# Side-chain recognition between a minibinder and PilT

A tyrosine offers both an aromatic ring and a backbone hydrogen-bonding partner at this site on the twitching motility protein PilT from Eubacteriales. Nearby runs a target helix in which glycines and alanines are interspersed with larger nonpolar residues. The binder facing this surface has 72 residues and three helices.

Target sequence: MIQLIVGTKGSGKTKTLVDMINAGTRTTSGNVVVIEKGMQLTYDIDYKARLVDMDEYHVAGADMFYGFVAGVLAGNYDITELYIDGVLKVLDHDLDTLGKVLDQLSAIAGENLKLVVTVSADRAALPESVSKYL

Starting binder: MTEEERALLKFVYKGAMAMNAMQRKGKVPPEMGSPEGLAEMKQAIENIKPYDEELAERLMRIYEKYVAEVQQ

The two are predicted to dock like this:
């Protein structure tokens, strides 16, 4: 199941994300993983969550990003909740490409993975290919 | 093997190794083309199957092309 957190800078998106992550670490039966761009969340996130920095692996573009996410899920680390922050930065802020990526992520998440993706955009500006996941 | 296929395989490996780094306690992951790297990649592809069987099947075909290249 995929869920979006949408908002521009200053909208409370980061607080919402951090609150969800930290709640997940207390309630999940497995592991919480956070994929981010840059080390921005380190000081706000419960130490039980695993942070993966896309910049360390030079992730750029939709195909590289999807492959990277699939690899993270395939890692030997029973993941029940996955949070992805900074995806639009990796996609050169292309909202139509984001819609295609969300279709891939929705399929790979299936029924057993809680997958949360932040979107740094105005909610009113989202194309239907993205807004359908709201 | 196309550049698109090579990139897909490479970034799947990077994602899997990102997670395995915690278990390795900071050790450098094996080179993808090394014997250990090839084994790790094959295991990662098998682990993708319950998430996306079609992707796993595609990755296995790409993996076989990659193994053939490495052994030359």
């Amino acid at each position: 199941m995929i869920q979006l957190i949408v908002g521009t800078k200053g909208s409370g998106k980061t607080k919402t994300l951090v609150d969800m992550i930290n709640a997940g670490t207390r309630t999940t039966s497995g592991n919480v993983v956070v994929i981010e761009k840059g080390m921005q969340l380190t000081y706000d996130i419960d130490y039980k969550a695993r942070l993966v920095d896309m910049d360390e692996y030079h992730v750029a573009g939709a195909d590289m990003f999807y492959g990277f996410v699939a690899g993270v899920l395939a890692g030997n680390y029973d993941i029940t909740e996955l949070y992805i922050d900074g995806v639009l930065k990796v996609l050169d802020h292309d909202l139509d490409t984001l819609g295609k990526v969300l279709d891939q992520l929705s399929a790979i998440a299936g029924e057993n993975l809680k997958l949360v993706v932040t979107v740094s955009a105005d909610r009113a500006a989202l194309p239907e290919s993205v807004s359908k996941y709201l | 093997m196309t550049e698109e296929e090579r990139a897909l395989l490479k970034f799947v490996y990077k994602g899997a190794m990102a997670m395995n780094a915690m278990q390795r306690k900071g050790k450098v992951p094996p080179e993808m083309g090394s014997p250990e790297g090839l084994a790790e990649m094959k295991q990662a592809i098998e682990n993708i199957k319950p998430y996306d069987e079609e992707l796993a099947e595609r990755l296995m075909r790409i993996y076989e092309k990659y193994v053939a290249e490495v052994q030359q």

All structures and binding outcomes described here come from computation, not from measurement. Each variant is made from the working design, the best up to that point, and is compared with it.

## 1. M19V

As for M19V, the binder ends up with better predicted binding. Met19, in its first helix, lies against target Val33, Val72, Gly75 and Tyr77. Valine keeps Val72 and Gly75, gives up the other two and meets Asn76. A compact, less flexible side chain may be easier to seat in this design, although the contacts alone do not explain the gain. The edit is carried forward.

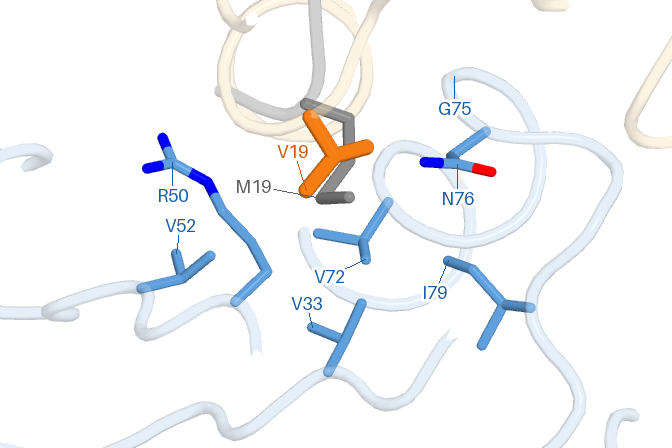
M19V near target Val33, Val72, Gly75 and Asn76, with the old side chain gray, the new one orange and target residues blue. Dashes in these pictures mark polar contacts in a single prediction; the description keeps to bonds found in a majority of the models.

## 2. I48F

What is modeled here is I48F, and it appears to impair binding. Ile48, in the binder's second helix, rests on target Ala70 and Ala74, and phenylalanine also reaches Leu73 and Ile108. Among several shifts elsewhere, however, binder Asn47 loses its hydrogen bond to the target's Ala74 backbone. The ring may win its contacts at its neighbors' expense. Ile48 stays.

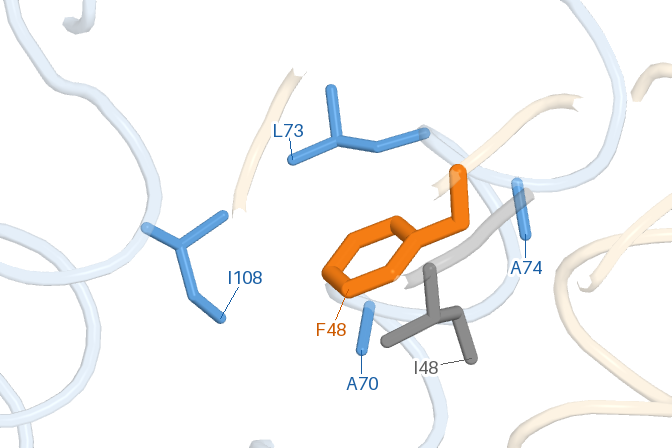
I48F beside target Ala70, Leu73, Ala74 and Ile108.

## 3. L8H and N20Q

L8H with N20Q, compared with the working design, is predicted to reduce affinity sharply. Both positions are in the binder's first helix, where Leu8 only grazes target Asp63 and Gly67, and Asn20 brushes target Gly75. The variant cannot be placed reliably on PilT, so contacts offer no explanation and neither edit can be singled out. Both are dropped.

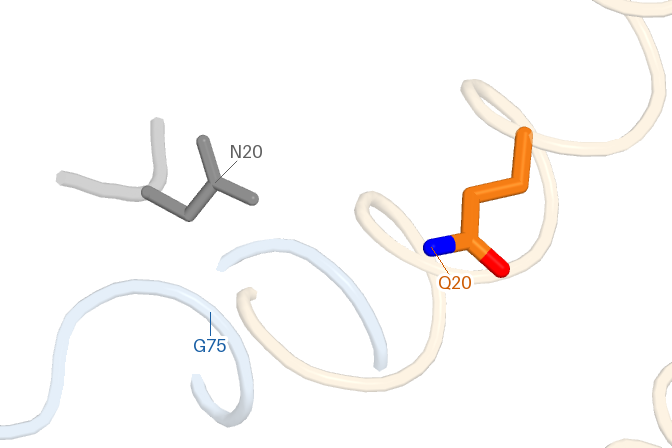
N20Q near target Gly75, with the variant laid onto the earlier design's pose.

## 4. A16S and V19E

All told, the A16S and V19E variant is expected to bind more weakly. Binder Ser16 keeps alanine's contact and backbone hydrogen bond with target Gly71. Binder Glu19 forms a salt bridge to target Arg50 and a hydrogen bond to Asn76, but leaves Val72. Stripping water from a carboxylate may cost more than these bonds repay, though the serine could also contribute. Neither edit is kept.

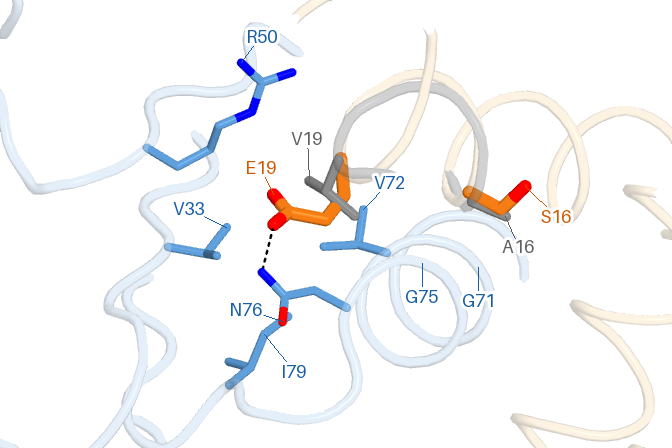
V19E and A16S with target Arg50, Gly71, Val72 and Asn76.

## 5. K14I and N47E

With K14I and N47E, predicted binding ends up far worse. Binder Lys14 and Asn47 hydrogen-bond to the target backbone at Tyr57 and Ala74, respectively. Isoleucine still touches target Tyr57 and Phe68, and glutamate still touches Ala74, but both bonds disappear, as does a contact with Tyr77. Neither new side chain normally donates a hydrogen bond, which plausibly explains their joint cost. The working design is unchanged.

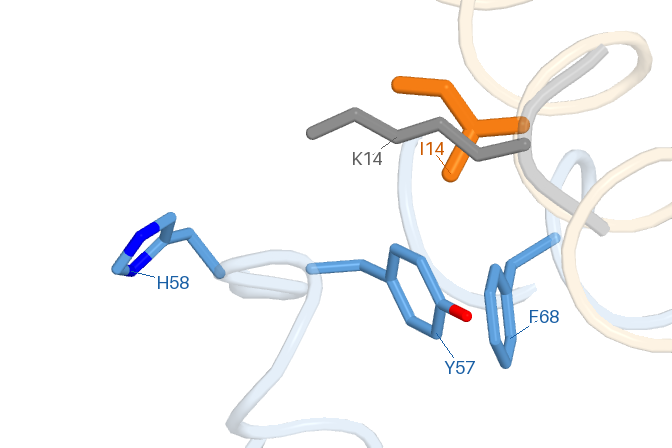
K14I beside target Tyr57, His58 and Phe68.

## 6. F11G

The edit modeled in this case is F11G, and it appears to enhance binding. Phe11, in the binder's first helix, leans on target His58, Val59 and Met64. Glycine surrenders those contacts and makes a backbone-to-backbone hydrogen bond with target Phe68.

Binder Val12 gains a similar bond with target Gly67, while binder Glu4 and Leu8 meet target Asp63 and Tyr66, respectively. Removing the ring probably lets the helices approach more closely, outweighing losses such as the hydrogen bond from binder Asp52 to target Tyr66. Gly11 joins the working design.

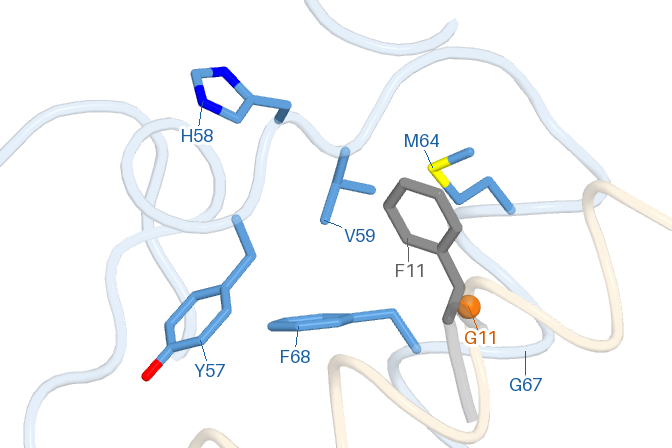
F11G among target His58, Val59, Met64, Gly67 and Phe68.

## 7. V19M and K27F

Relative to the working design, V19M with K27F is predicted to enhance affinity. The restored binder Met19 touches target Val72, Gly75 and Tyr77, just as valine does by this stage. Position 27, in a binder loop, has no lasting target contact with either side chain.

Elsewhere, binder Lys10 meets target Met64, and binder Gln23 engages target Tyr77 and the Gly75 backbone. The preference at position 19 may have shifted with Gly11, or Phe27 may act indirectly; this variant cannot separate the two. Both edits are carried forward.

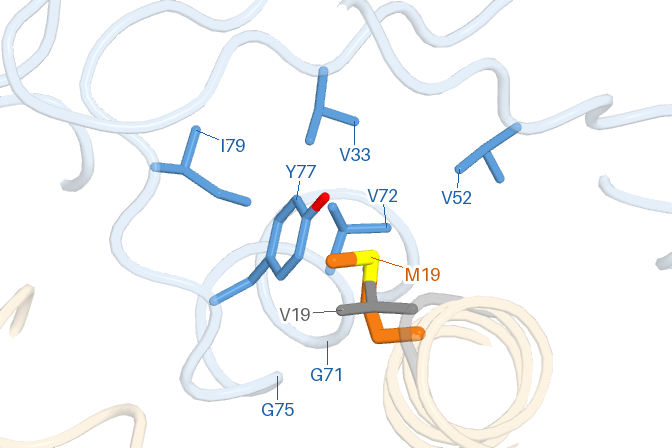
V19M facing target Val72, Gly75 and Tyr77.

## 8. G11M and N47A

Overall, the G11M and N47A variant is computed to bind more weakly. Binder Met11 contacts target Val59, Met64 and Phe68, but the backbone bond to Phe68 is gone, and binder Glu4, Leu8 and Lys10 lose contacts. Binder Ala47 still touches target Ala74 without bonding to it. Renewed bulk may prop the helices apart, though losing the asparagine could matter as much. Both edits are set aside.

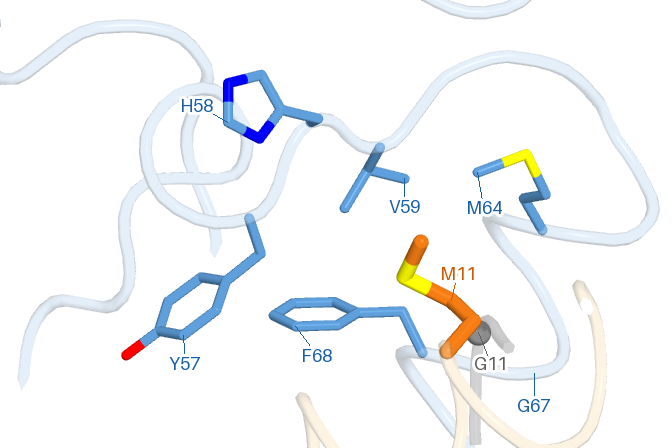
G11M near target Val59, Met64 and Phe68.

## 9. A16V

As for A16V, predicted binding ends up about where it was. Binder Ala16 only skims target Gly71 and Val72. Valine sits more firmly on Gly71, whose lack of a side chain presumably leaves room, while binder Lys10 parts from target Met64. Ala16 is retained.

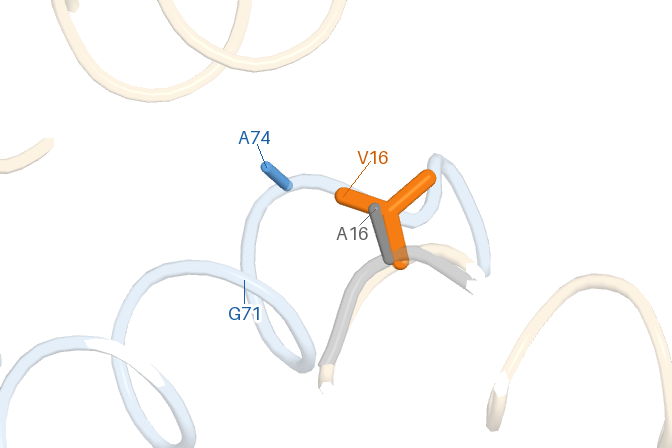
A16V beside target Gly71 and Ala74.

## 10. A16L

When A16L is modeled, binding appears unaffected. Despite its size, binder Leu16 makes only glancing contact with target Gly71, Val72 and Gly75, little more than alanine does. There seems to be no pocket here to reward a longer nonpolar side chain, and the edit is not adopted.

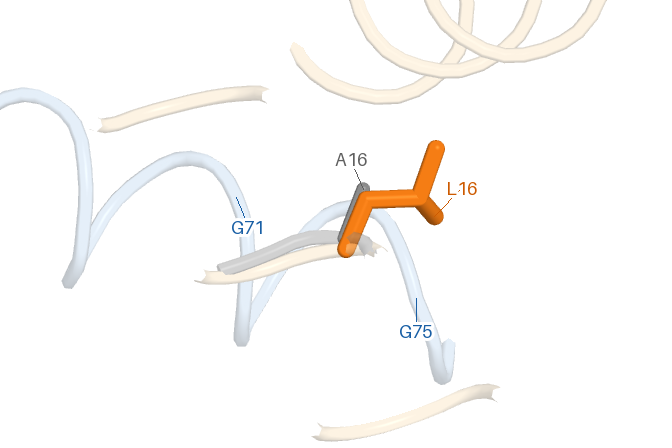
A16L near target Gly71 and Gly75.

## 11. K14H

K14H, compared with the working design, is predicted to preserve affinity. Binder His14 stays against target Tyr57 and Phe68 but loses lysine's Met64 contact and its bond to the Tyr57 backbone. That bond is therefore dispensable here, perhaps because a ring suits these aromatic neighbors, or because binder Ala16 regains a backbone bond with target Gly71. Lys14 stays.

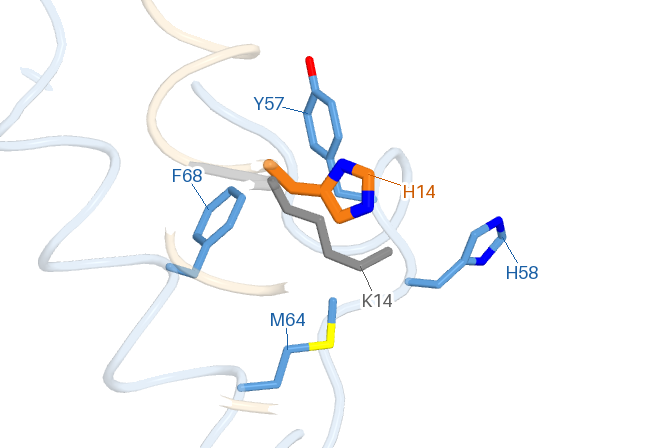
K14H with target Tyr57, Met64 and Phe68.

## 12. Q23M

All told, the Q23M variant is expected to bind no differently. Methionine, late in the binder's first helix, forfeits glutamine's bond to the target's Gly75 backbone, keeps Tyr77 and adds Arg50. Binder Asn20 gains a hydrogen bond to target Tyr77, so the exchanges may cancel. Gln23 remains.

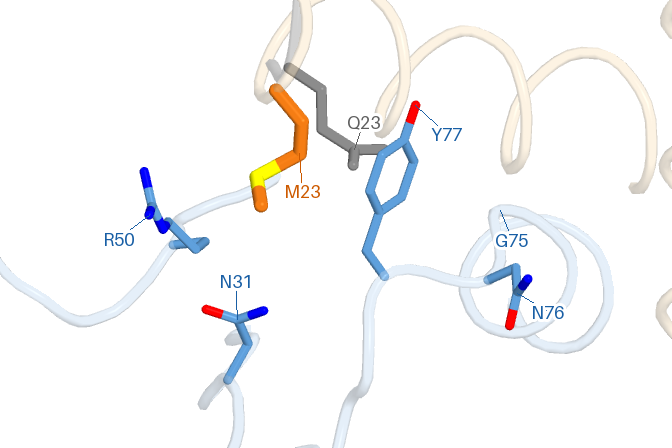
Q23M near target Arg50, Gly75 and Tyr77.

## 13. E4D and A18E

With E4D and A18E, the binder is predicted to do about as well as before. Binder Asp4 still touches target Asp63, with their negative charges now close. Binder Glu18 trades alanine's contact with target Phe68 for Val52 and hydrogen-bonds to Tyr57, but also approaches Glu56. Repulsion may offset the new bond. Neither edit is kept.

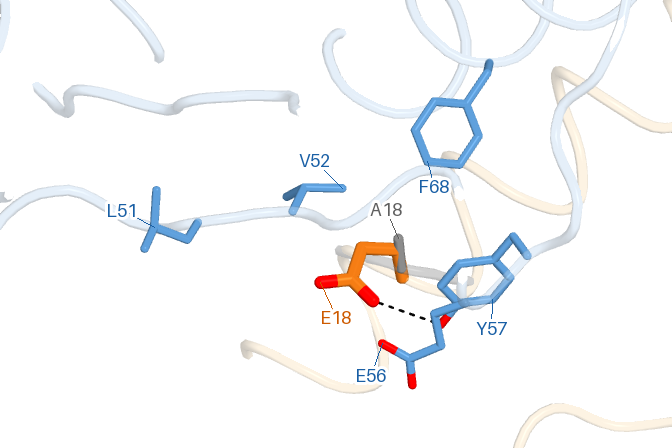
A18E among target Val52, Glu56, Tyr57 and Phe68.

## 14. M22Q

What is modeled here is M22Q, and it appears to leave binding unchanged. Met22, in the binder's first helix, lies along target Arg50 and Tyr77. Glutamine instead hydrogen-bonds to the backbone of Leu51 in a target strand, apparently an even trade of packing for polar recognition. The working design keeps Met22.

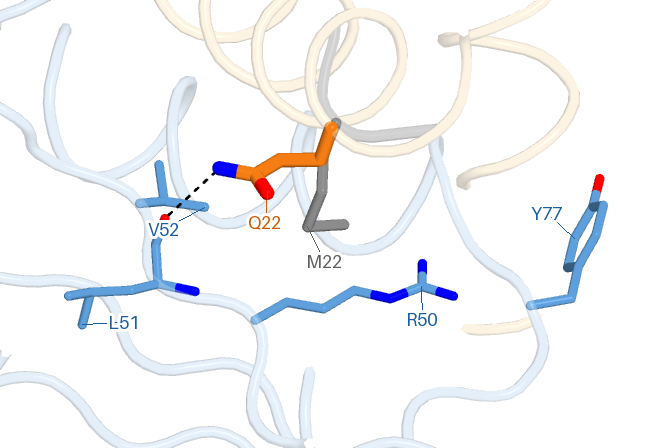
M22Q beside target Arg50, Leu51 and Tyr77.

## 15. I48F

I48F, set against the present working design, is predicted to maintain affinity. The ring keeps target Ala70 and exchanges Ala74 for Leu73 and Ile108. This time binder Asn47 retains its hydrogen bond, which may be why the penalty seen in variant 2 is absent. Ile48 stays.

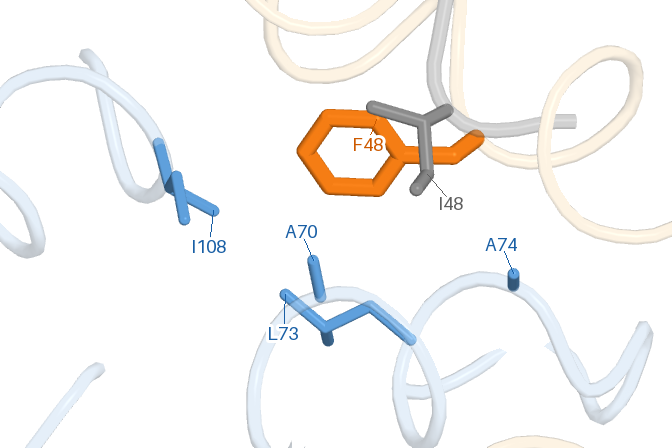
I48F with target Ala70, Leu73, Ala74 and Ile108.

## 16. M19A and A21S

On balance, the M19A and A21S variant binds no differently in the model. Binder Ala19 holds target Val72 and Gly75 but loses Tyr77, while binder position 21 remains at the fringe of target Tyr57. Binder Met22 gains target Val33 and Val52, possibly compensating for its shortened neighbor. Neither edit is carried forward.

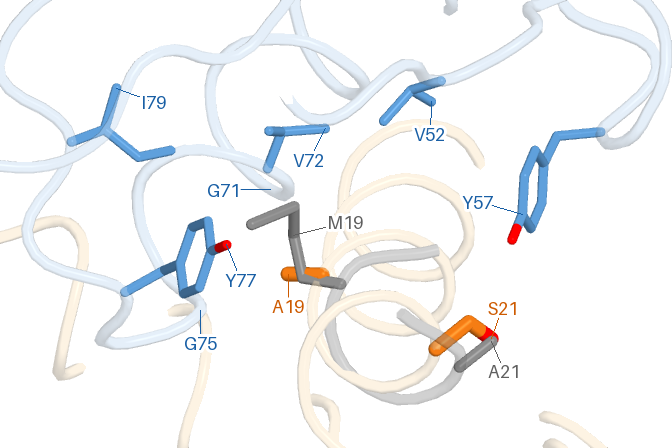
M19A and A21S near target Tyr57, Val72, Gly75 and Tyr77.

## 17. A16H and A18Y

As for A16H with A18Y, predicted binding ends up much the same. Binder His16 touches target Gly71 and Ala74, with a backbone bond to Gly71. Binder Tyr18 keeps target Tyr57 and Phe68, reaches Val52, and hydrogen-bonds to Glu56 and the Asp53 backbone. Binder Met19 and Gln23 both lose target Tyr77, however, which may help cancel these gains. Both alanines remain.

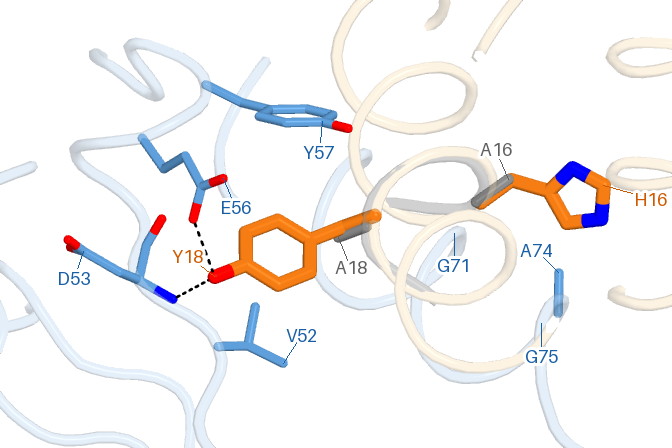
A18Y and A16H with target Asp53, Glu56, Tyr57, Gly71 and Ala74.

## The resulting design

The best design overall is variant 7, which differs from the start by F11G and K27F. It is predicted to bind far better than the starting binder, and its interface is modeled with confidence.

Final binder: MTEEERALLKGVYKGAMAMNAMQRKGFVPPEMGSPEGLAEMKQAIENIKPYDEELAERLMRIYEKYVAEVQQ

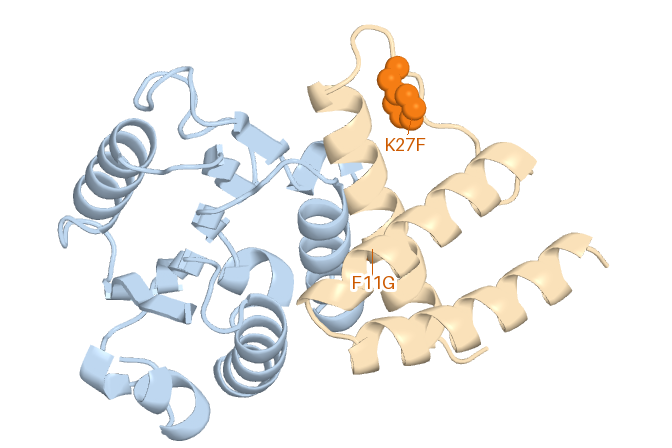
The final complex, with the target pale blue, the binder pale orange and side chains that differ from the start as orange spheres.

## What PilT asks of a binder

The predictions favor a first helix lying close against the target helix that carries Gly67, Gly71 and Gly75. Glycine at binder position 11 has the clearest support, and comes with backbone bonds from positions 11 and 12. Position 14 suits lysine or histidine against target Tyr57 and Phe68. Position 19 suits a nonpolar side chain against target Val72 and Gly75, with the preferred size depending on context. Binder Phe27 belongs to the best design but has no evident interface role.

On the binder's second helix, the predictions favor Asn47 bonded to the target's Ala74 backbone, although it is only ever replaced alongside another edit. Isoleucine at 48 does at least as well as phenylalanine. Binder positions 16, 18, 22 and 23 tolerate varied side chains without predicted gain, even when contacts are added.

The changes to avoid are bulk at 11 and, on the evidence of paired edits only, glutamate at 19, L8H with N20Q, and the simultaneous loss of the hydrogen-bond donors at 14 and 47.